# A two-helix minibinder against an ArsR family regulator

We begin with a 63-residue minibinder whose two helices lie against a largely helical surface of our target, an ArsR family DNA-binding transcriptional regulator from Planctomycetia.

Here is the target: MPPTSSKASAAPKAPKASSKASPPPRPSAEIRRVADLLKQVSDPTRLQVLMLLSENERNVSELCTELGTQSQPAVSHHLSLLRHGRLIEPRRSGKHNFYGLTEAGRELAAVVHTVIG

And here is the starting design: SDEEIRRIYREAAEYLVQLMNEHRRLRRLIASGASRREIRRQRRAIARTKREFDRFLERVAAA

Backbone model:
């Protein structure tokens, strides 16, 4: 189990002479957005929704069933927060909205899967 | 910077999983009738993990 050479997955992007590098830059707007997104999933239920959606797209009714005791308004509220945080996006299919992960949502879910492991 | 974002996600995921596990343990302690002292200790552990996560995110946003 230990010898997964996973630590060597750093891209071999050796910059040419990094002498005289400028001061470290401020975080980009993208990094600040990522930090804000991560605050949105600190709730255990919202994280569970993200992980369920990493397996398959689901509509609200299916999510309510999978989560068990959550009310439909509570599930809809969590979805709204995740959507405004840009971790999920709706996709209309017939009369239902299905939710799937955005690229950012997939990246976060993949990393969480690695930690749960 | 894509490498930096991946590192941020990995560290964040460790905090998030820890919070999930600590909340699960708190619920088990309550259901099993654990002492008020043990329940309070678990609540403090959760609060500490949340504060550490918030500090981590603030460092990410400020650096």
């Amino acid at each position: 189990m230990p010898p997964t050479s996973s630590k060597a997955s750093a891209a071999p992007k050796a910059p040419k002479a990094s002498s005289k590098a400028s001061p470290p830059p401020r975080p980009s707007a993208e990094i600040r957005r990522v930090a804000d997104l991560l605050k949105q999933v600190s709730d255990p239920t919202r994280l569970q929704v993200l992980m369920l959606l990493s397996e398959n797209e689901r509509n609200v009714s299916e999510l309510c069933t999978e989560l068990g005791t959550q009310s439909q308004p509570a599930v809809s509220h969590h979805l709204s927060l995740l959507r405004h945080g840009r971790l999920i996006e709706p996709r209309r299919s017939g009369k239902h909205n299905f939710y799937g992960l955005t690229e950012a949502g997939r990246e976060l879910a993949a990393v969480v899967h690695t930690v749960i492991g | 910077s894509d490498e930096e974002i991946r590192r941020i996600y990995r560290e964040a995921a460790e905090y998030l999983v820890q919070l999930m596990n600590e909340h699960r343990r708190l619920r088990r302690l309550i259901a099993s009738g654990a002492s008020r002292r043990e329940i309070r200790r678990q609540r403090r552990a959760i609060a500490r993990t949340k504060r550490e996560f918030d500090r981590f995110l603030e460092r990410v946003a400020a650096a």

The binder's first helix runs from target Glu30 and Ile31, past a hydrophobic patch around target Leu38 and Val111, to target Pro44. Its second helix returns along target Ser42, Lys39 and Ala35. Every structure and binding effect we discuss is computed, and none is an experimental measurement. We compare each design with the current lead, initially this starting sequence.

## Both helices along the hydrophobic patch

So, Tyr9Arg/Ala63Tyr versus the current lead: predicted binding is far weaker. Binder Tyr9 rests against target Val34, Leu38, Glu107 and Leu108, while binder Ala63 has no steady partner. The variant cannot be placed reliably. A charge in that greasy patch is a plausible cause, though the substitutions are not separated.

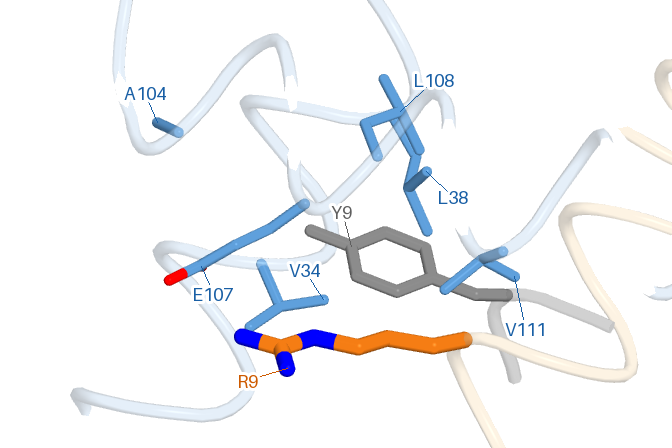
Tyr9Arg, with the old side chain gray, the new one orange, and target residues including Val34, Leu38 and Glu107 blue. The close-ups each come from a single predicted structure, whose polar contacts are dashed; a bond that most other predictions lack is treated as absent in the text.

For Ile8Glu/Phe53Arg, the computed effect is strongly unfavorable. Binder Ile8 normally covers target Ile31, and binder Phe53 meets target Leu38 and Ser42. With both charged, no dependable arrangement emerges, perhaps because each helix gives up a nonpolar contact.

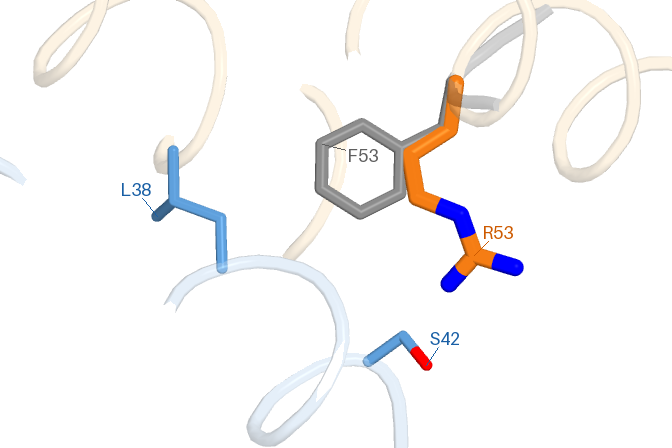
Phe53Arg, laid onto the earlier pose beside target Leu38 and Ser42.

Under Leu57Arg, interaction with the target is expected to be heavily disfavored. The leucine nestles among target Ala35, Leu38 and Lys39, whereas the variant's position is uncertain. Arginine probably fits poorly, and would bring positive charge close to that lysine.

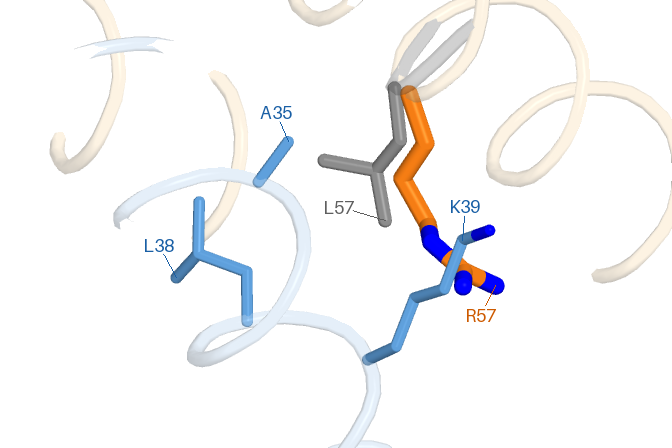
Leu57Arg, laid onto the earlier pose beside target Ala35, Leu38 and Lys39.

Within the binder, Ala13Tyr/Ala61Val sharply decreases predicted affinity. Binder Ala13 sits against target Val111 and Val112, and binder Ala61 against target Arg32. Enlarging both leaves no convincing bound structure. Crowding by the tyrosine ring seems likely, but valine may contribute.

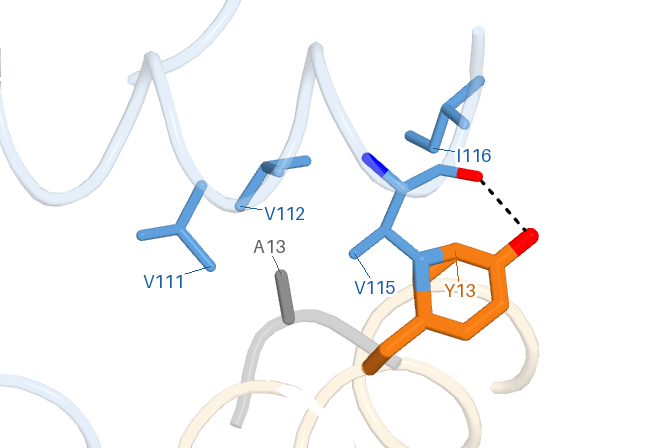
Ala13Tyr with target Val111, Val112, Val115 and Ile116.

By the model's reckoning, Arg10Glu is a weaker binder than the current lead. The arginine leans on target Val111, and the variant has no trustworthy placement. Glutamate offers a shorter nonpolar stem and might be repelled by target Glu107.

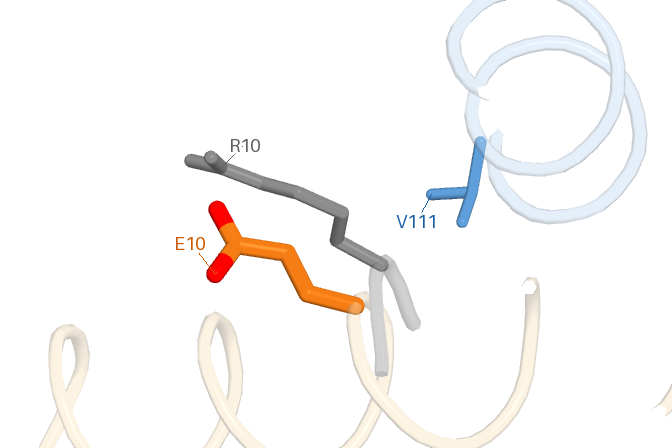
Arg10Glu beside target Val111.

## The first helix and its margins

On the matter of Asp2Ser, predicted binding improves, and this becomes the current lead. Neither side chain holds the target steadily, so direct contacts don't explain it. Elsewhere, binder Ala13, Met20 and Lys50 gain target Val115, Ile116 and Ser42, respectively, while binder Glu4, Leu16 and Leu57 release target Ile31, Ser42 and Ala35.

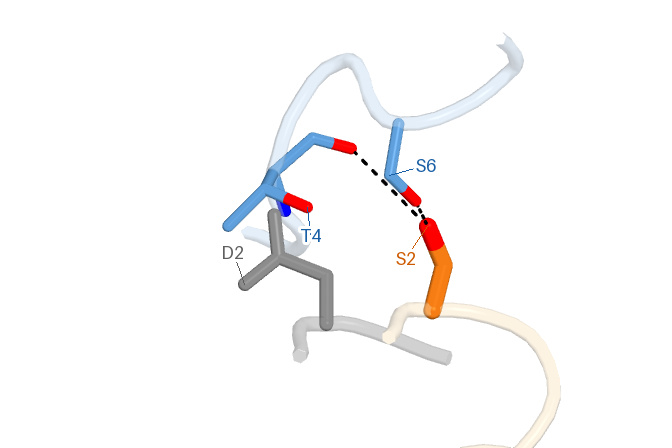
Asp2Ser with target Thr4 and Ser6.

So, Glu3Trp/Leu19Gln versus the current lead: they are predicted to bind about equally. Binder position 3 stays free either way. Binder Leu19 only grazes target Ser42, whereas glutamine hydrogen-bonds to its backbone. That bond may merely repay the cost of shedding water, and we keep neither substitution.

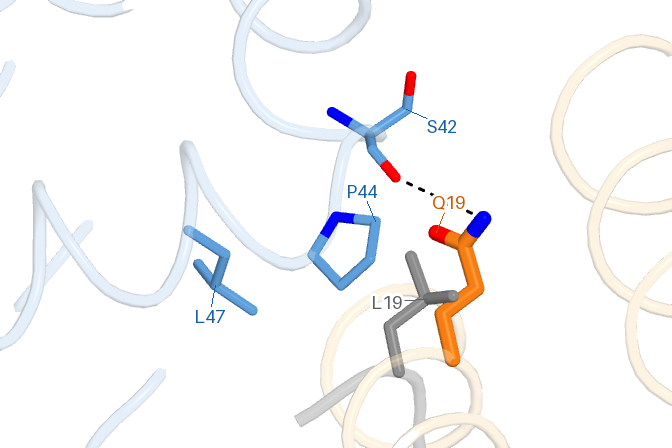
Leu19Gln with target Ser42, Pro44 and Leu47.

For Leu16Gln/Asp54Ile, the modelled effect is severely unfavorable. Binder Leu16 lies among target Val41, Leu47 and Val112, while binder Asp54 just brushes target Ser42. The variant finds no reliable fit, possibly because a polar amide is poorly satisfied in the leucine's nonpolar surroundings.

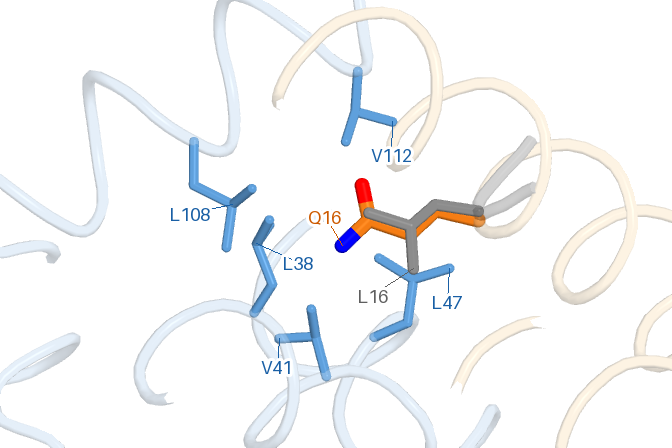
Leu16Gln among target residues including Val41, Leu47 and Val112.

Under Ile5Val, the predicted interaction is essentially unaffected, so the lead stays. Valine keeps target Glu30 and adds target Val34, while binder Glu4 regains target Ile31. Either branched side chain appears to serve here.

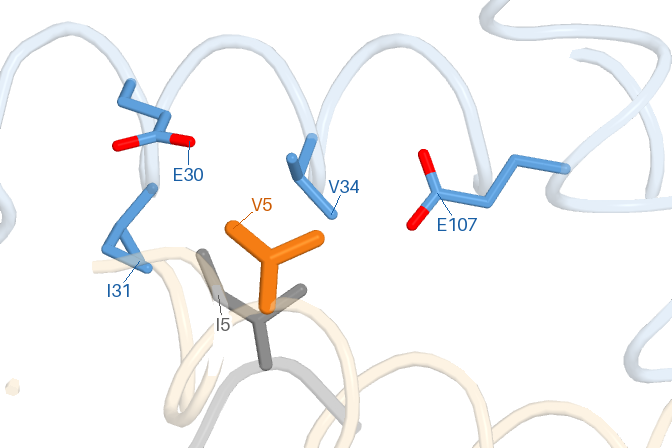
Ile5Val with target Glu30, Ile31, Val34 and Glu107.

Leu19Ile leaves the binder's computed affinity about where it is, and is not kept. Both isomers only skim target Ser42, suggesting a tolerant edge position. Binder Leu16 and Leu57 recover target Ser42 and Ala35, respectively, without evident benefit.

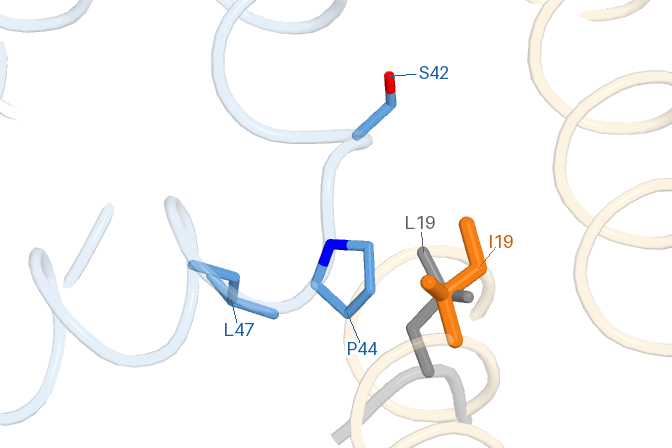
Leu19Ile near target Ser42, Pro44 and Leu47.

## Around target Leu38 and Ser42

By the model's reckoning, Tyr9Ile/Val60Ile binds less well than the current lead. At binder position 9, isoleucine keeps target Val111 but loses target Val34, Leu38 and Glu107. At position 60, a glancing approach becomes real packing against target Ile31, apparently too little to make up for the ring's reach.

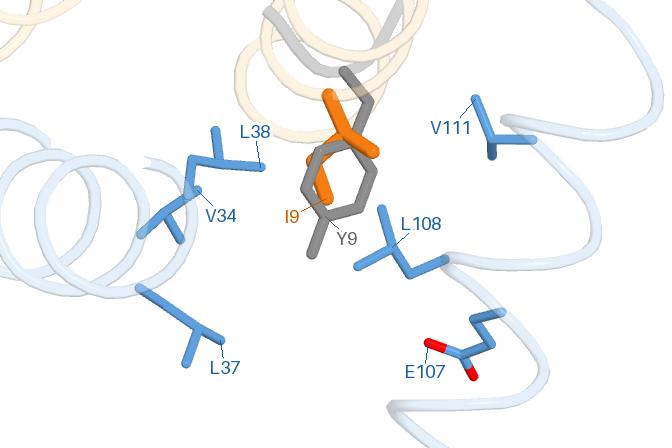
Tyr9Ile with target residues including Val34, Leu38, Glu107 and Val111.

As for Phe53Ser, predicted binding suffers. The ring covers target Leu38 and Ser42, and serine holds neither. Although binder Arg10, Leu16 and Ala61 pick up contacts, the loss of nonpolar bulk probably outweighs them.

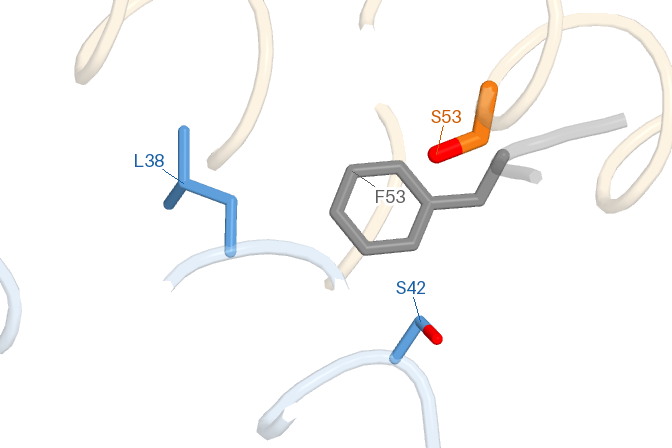
Phe53Ser beside target Leu38 and Ser42.

So, Val60Leu versus the current lead: modelled binding is much the same, and the lead stands. Valine hovers by target Pro27, Ile31 and Ala35. Leucine settles onto that alanine, as does binder Leu57, while binder Lys50 leaves target Ser42. The gains and loss may cancel.

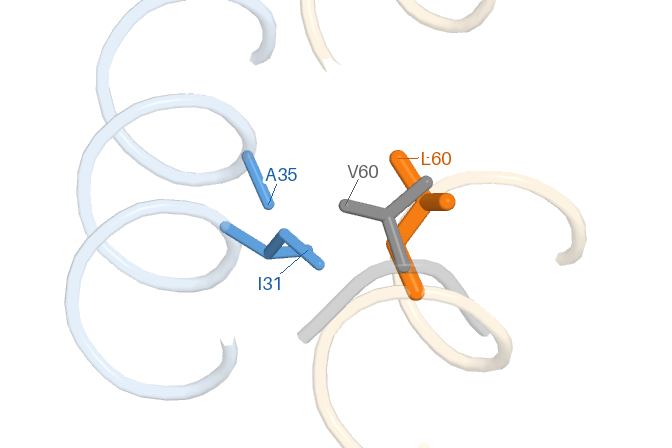
Val60Leu with target Ile31 and Ala35.

For Leu16Arg/Lys50Arg, the predicted effect is strongly unfavorable. In the lead, binder Leu16 engages target Val41, Leu47 and Val112, and binder Lys50 touches target Ser42. The variant's placement is unresolved. Since lysine to arginine preserves charge, burying a new charge at position 16 is the likelier problem.

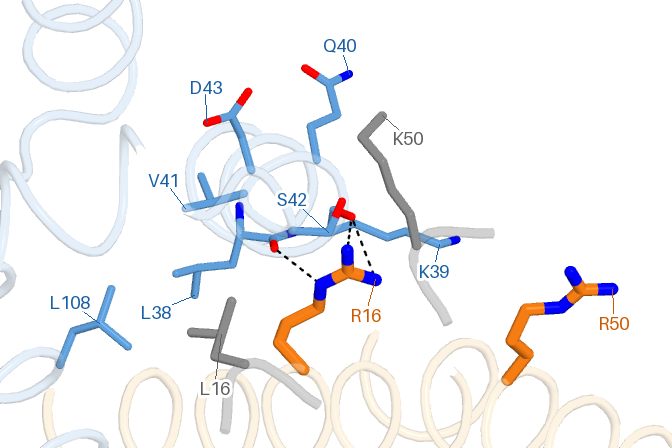
Leu16Arg/Lys50Arg with target residues including Leu38, Val41 and Ser42.

Under Lys50Gln/Phe53Leu, interaction is predicted to be favored, and we carry both forward. Glutamine turns simple contact with target Ser42 into a hydrogen bond. Leucine gives up target Leu38 and scarcely reaches that serine, while binder Ile5, Arg10 and Leu16 gain packing. Leucine may preserve nonpolar bulk that serine at position 53 lacks, but we cannot divide the credit.

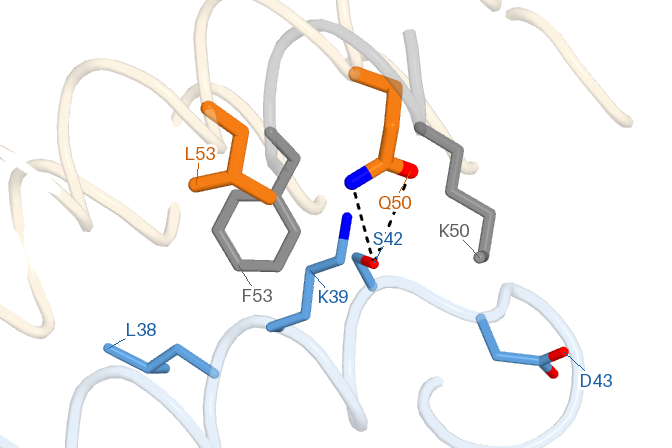
Lys50Gln/Phe53Leu with target Leu38, Lys39, Ser42 and Asp43.

Within this new lead, Tyr9Leu greatly decreases predicted affinity. Leucine retains target Leu38 and Val111 but loses target Val34, Glu107 and Leu108, and binder Ile5 also slips off target Val34. With position 9 changed alone, we can infer that hydrophobicity is insufficient without the tyrosine's size and shape.

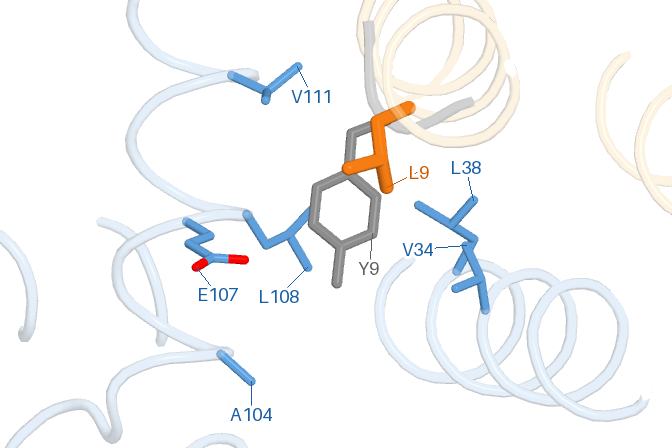
Tyr9Leu among target residues including Val34, Leu38, Leu108 and Val111.

## Along target Glu30 to Lys39

By the model's reckoning, Leu57Ile/Ala61Ile is weaker than the current lead. Binder position 57 keeps target Ala35, Leu38 and Lys39, while position 61 moves from target Arg32 to Ala35. The contacts explain little, though branching close to the backbone may suit this helix less well.

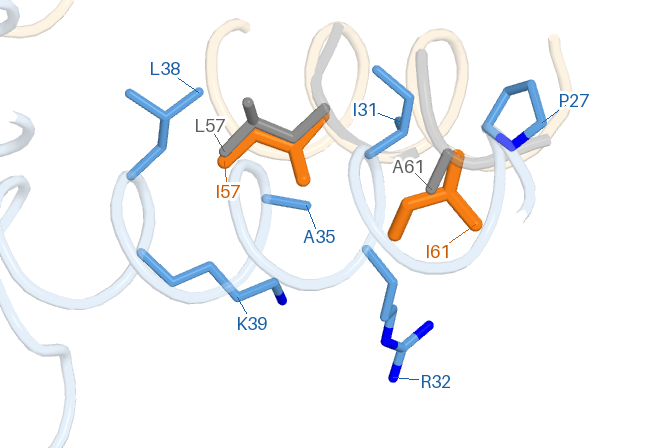
Leu57Ile/Ala61Ile with target residues including Arg32, Ala35, Leu38 and Lys39.

On the matter of Ile5Val/Glu14Pro, computed binding improves, and both join the lead. Valine keeps target Val34 and drops target Glu30, while proline touches target Val115 just as glutamate does. Ile5Val alone makes little difference in an earlier lead, which hints at proline without isolating it. Proline usually disturbs helices, and these contacts don't explain the gain.

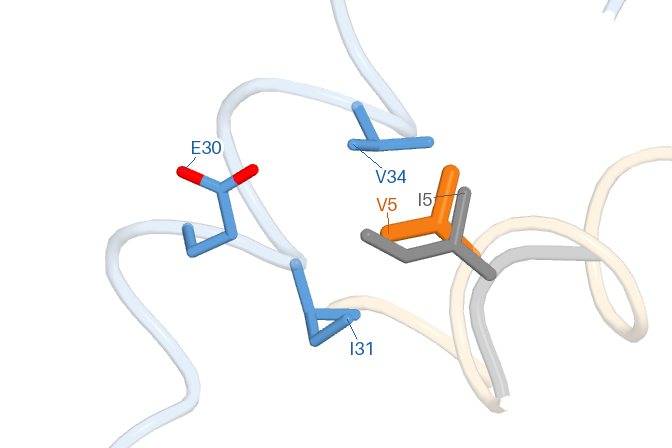
Ile5Val beside target Glu30, Ile31 and Val34.

So, Glu4Ala/Glu58Asp versus the current lead: predicted binding is about equal, and neither is kept. Alanine loosens the contact with target Ile31. Binder position 58, previously unengaged, forms a salt bridge with target Lys39, but binder Asp54 loses its own, and binder Ala12 leaves target Leu38. The lysine seems simply to swap partners.

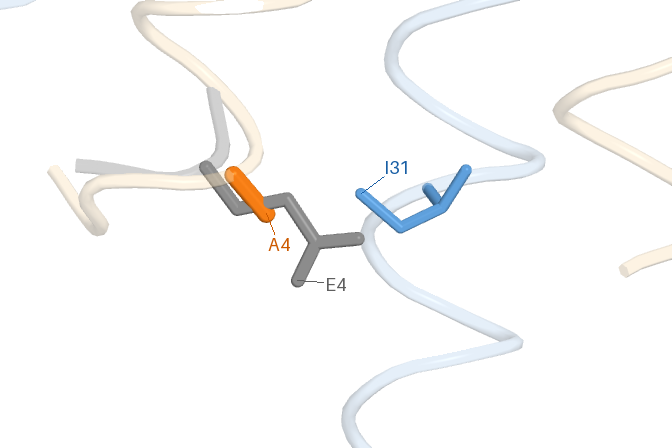
Glu4Ala beside target Ile31.

## The whole interface

Our best design is Asp2Ser/Ile5Val/Glu14Pro/Lys50Gln/Phe53Leu. It has a confidently modelled interface and is predicted to bind far better than the start.

Here is its sequence: SSEEVRRIYREAAPYLVQLMNEHRRLRRLIASGASRREIRRQRRAIARTQRELDRFLERVAAA

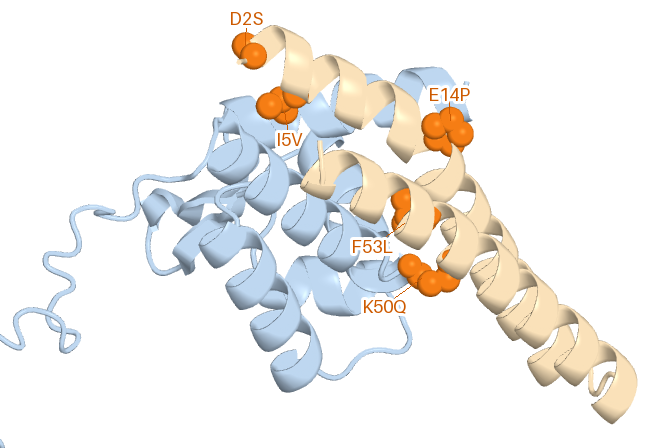
The final complex, with the target pale blue, the binder pale orange, and side chains that differ from the start as orange spheres.

What does this target want? The predictions favor a nonpolar face on the binder's first helix: tyrosine at 9 spanning target Val34, Leu38 and Leu108, and, on the evidence of paired substitutions, isoleucine at 8, a small residue at 13 and leucine at 16. Binder Val17 and Met20, never varied, extend that face over target Ile116. On the second helix, they favor leucine at 57, and glutamine at 50, bonding to target Ser42, together with leucine at 53.

Around this core, the modelled binder rests Arg10 on target Val111 and forms salt bridges from Arg6 to target Glu107 and from Asp54 to target Lys39. Binder positions 5, 19 and 60 tolerate modest changes, though an added contact need not help. The predictions argue against putting charged or polar groups into the nonpolar face, reversing the charge at 10, shrinking 53 to serine, or trading the tyrosine at 9 for a shorter aliphatic side chain.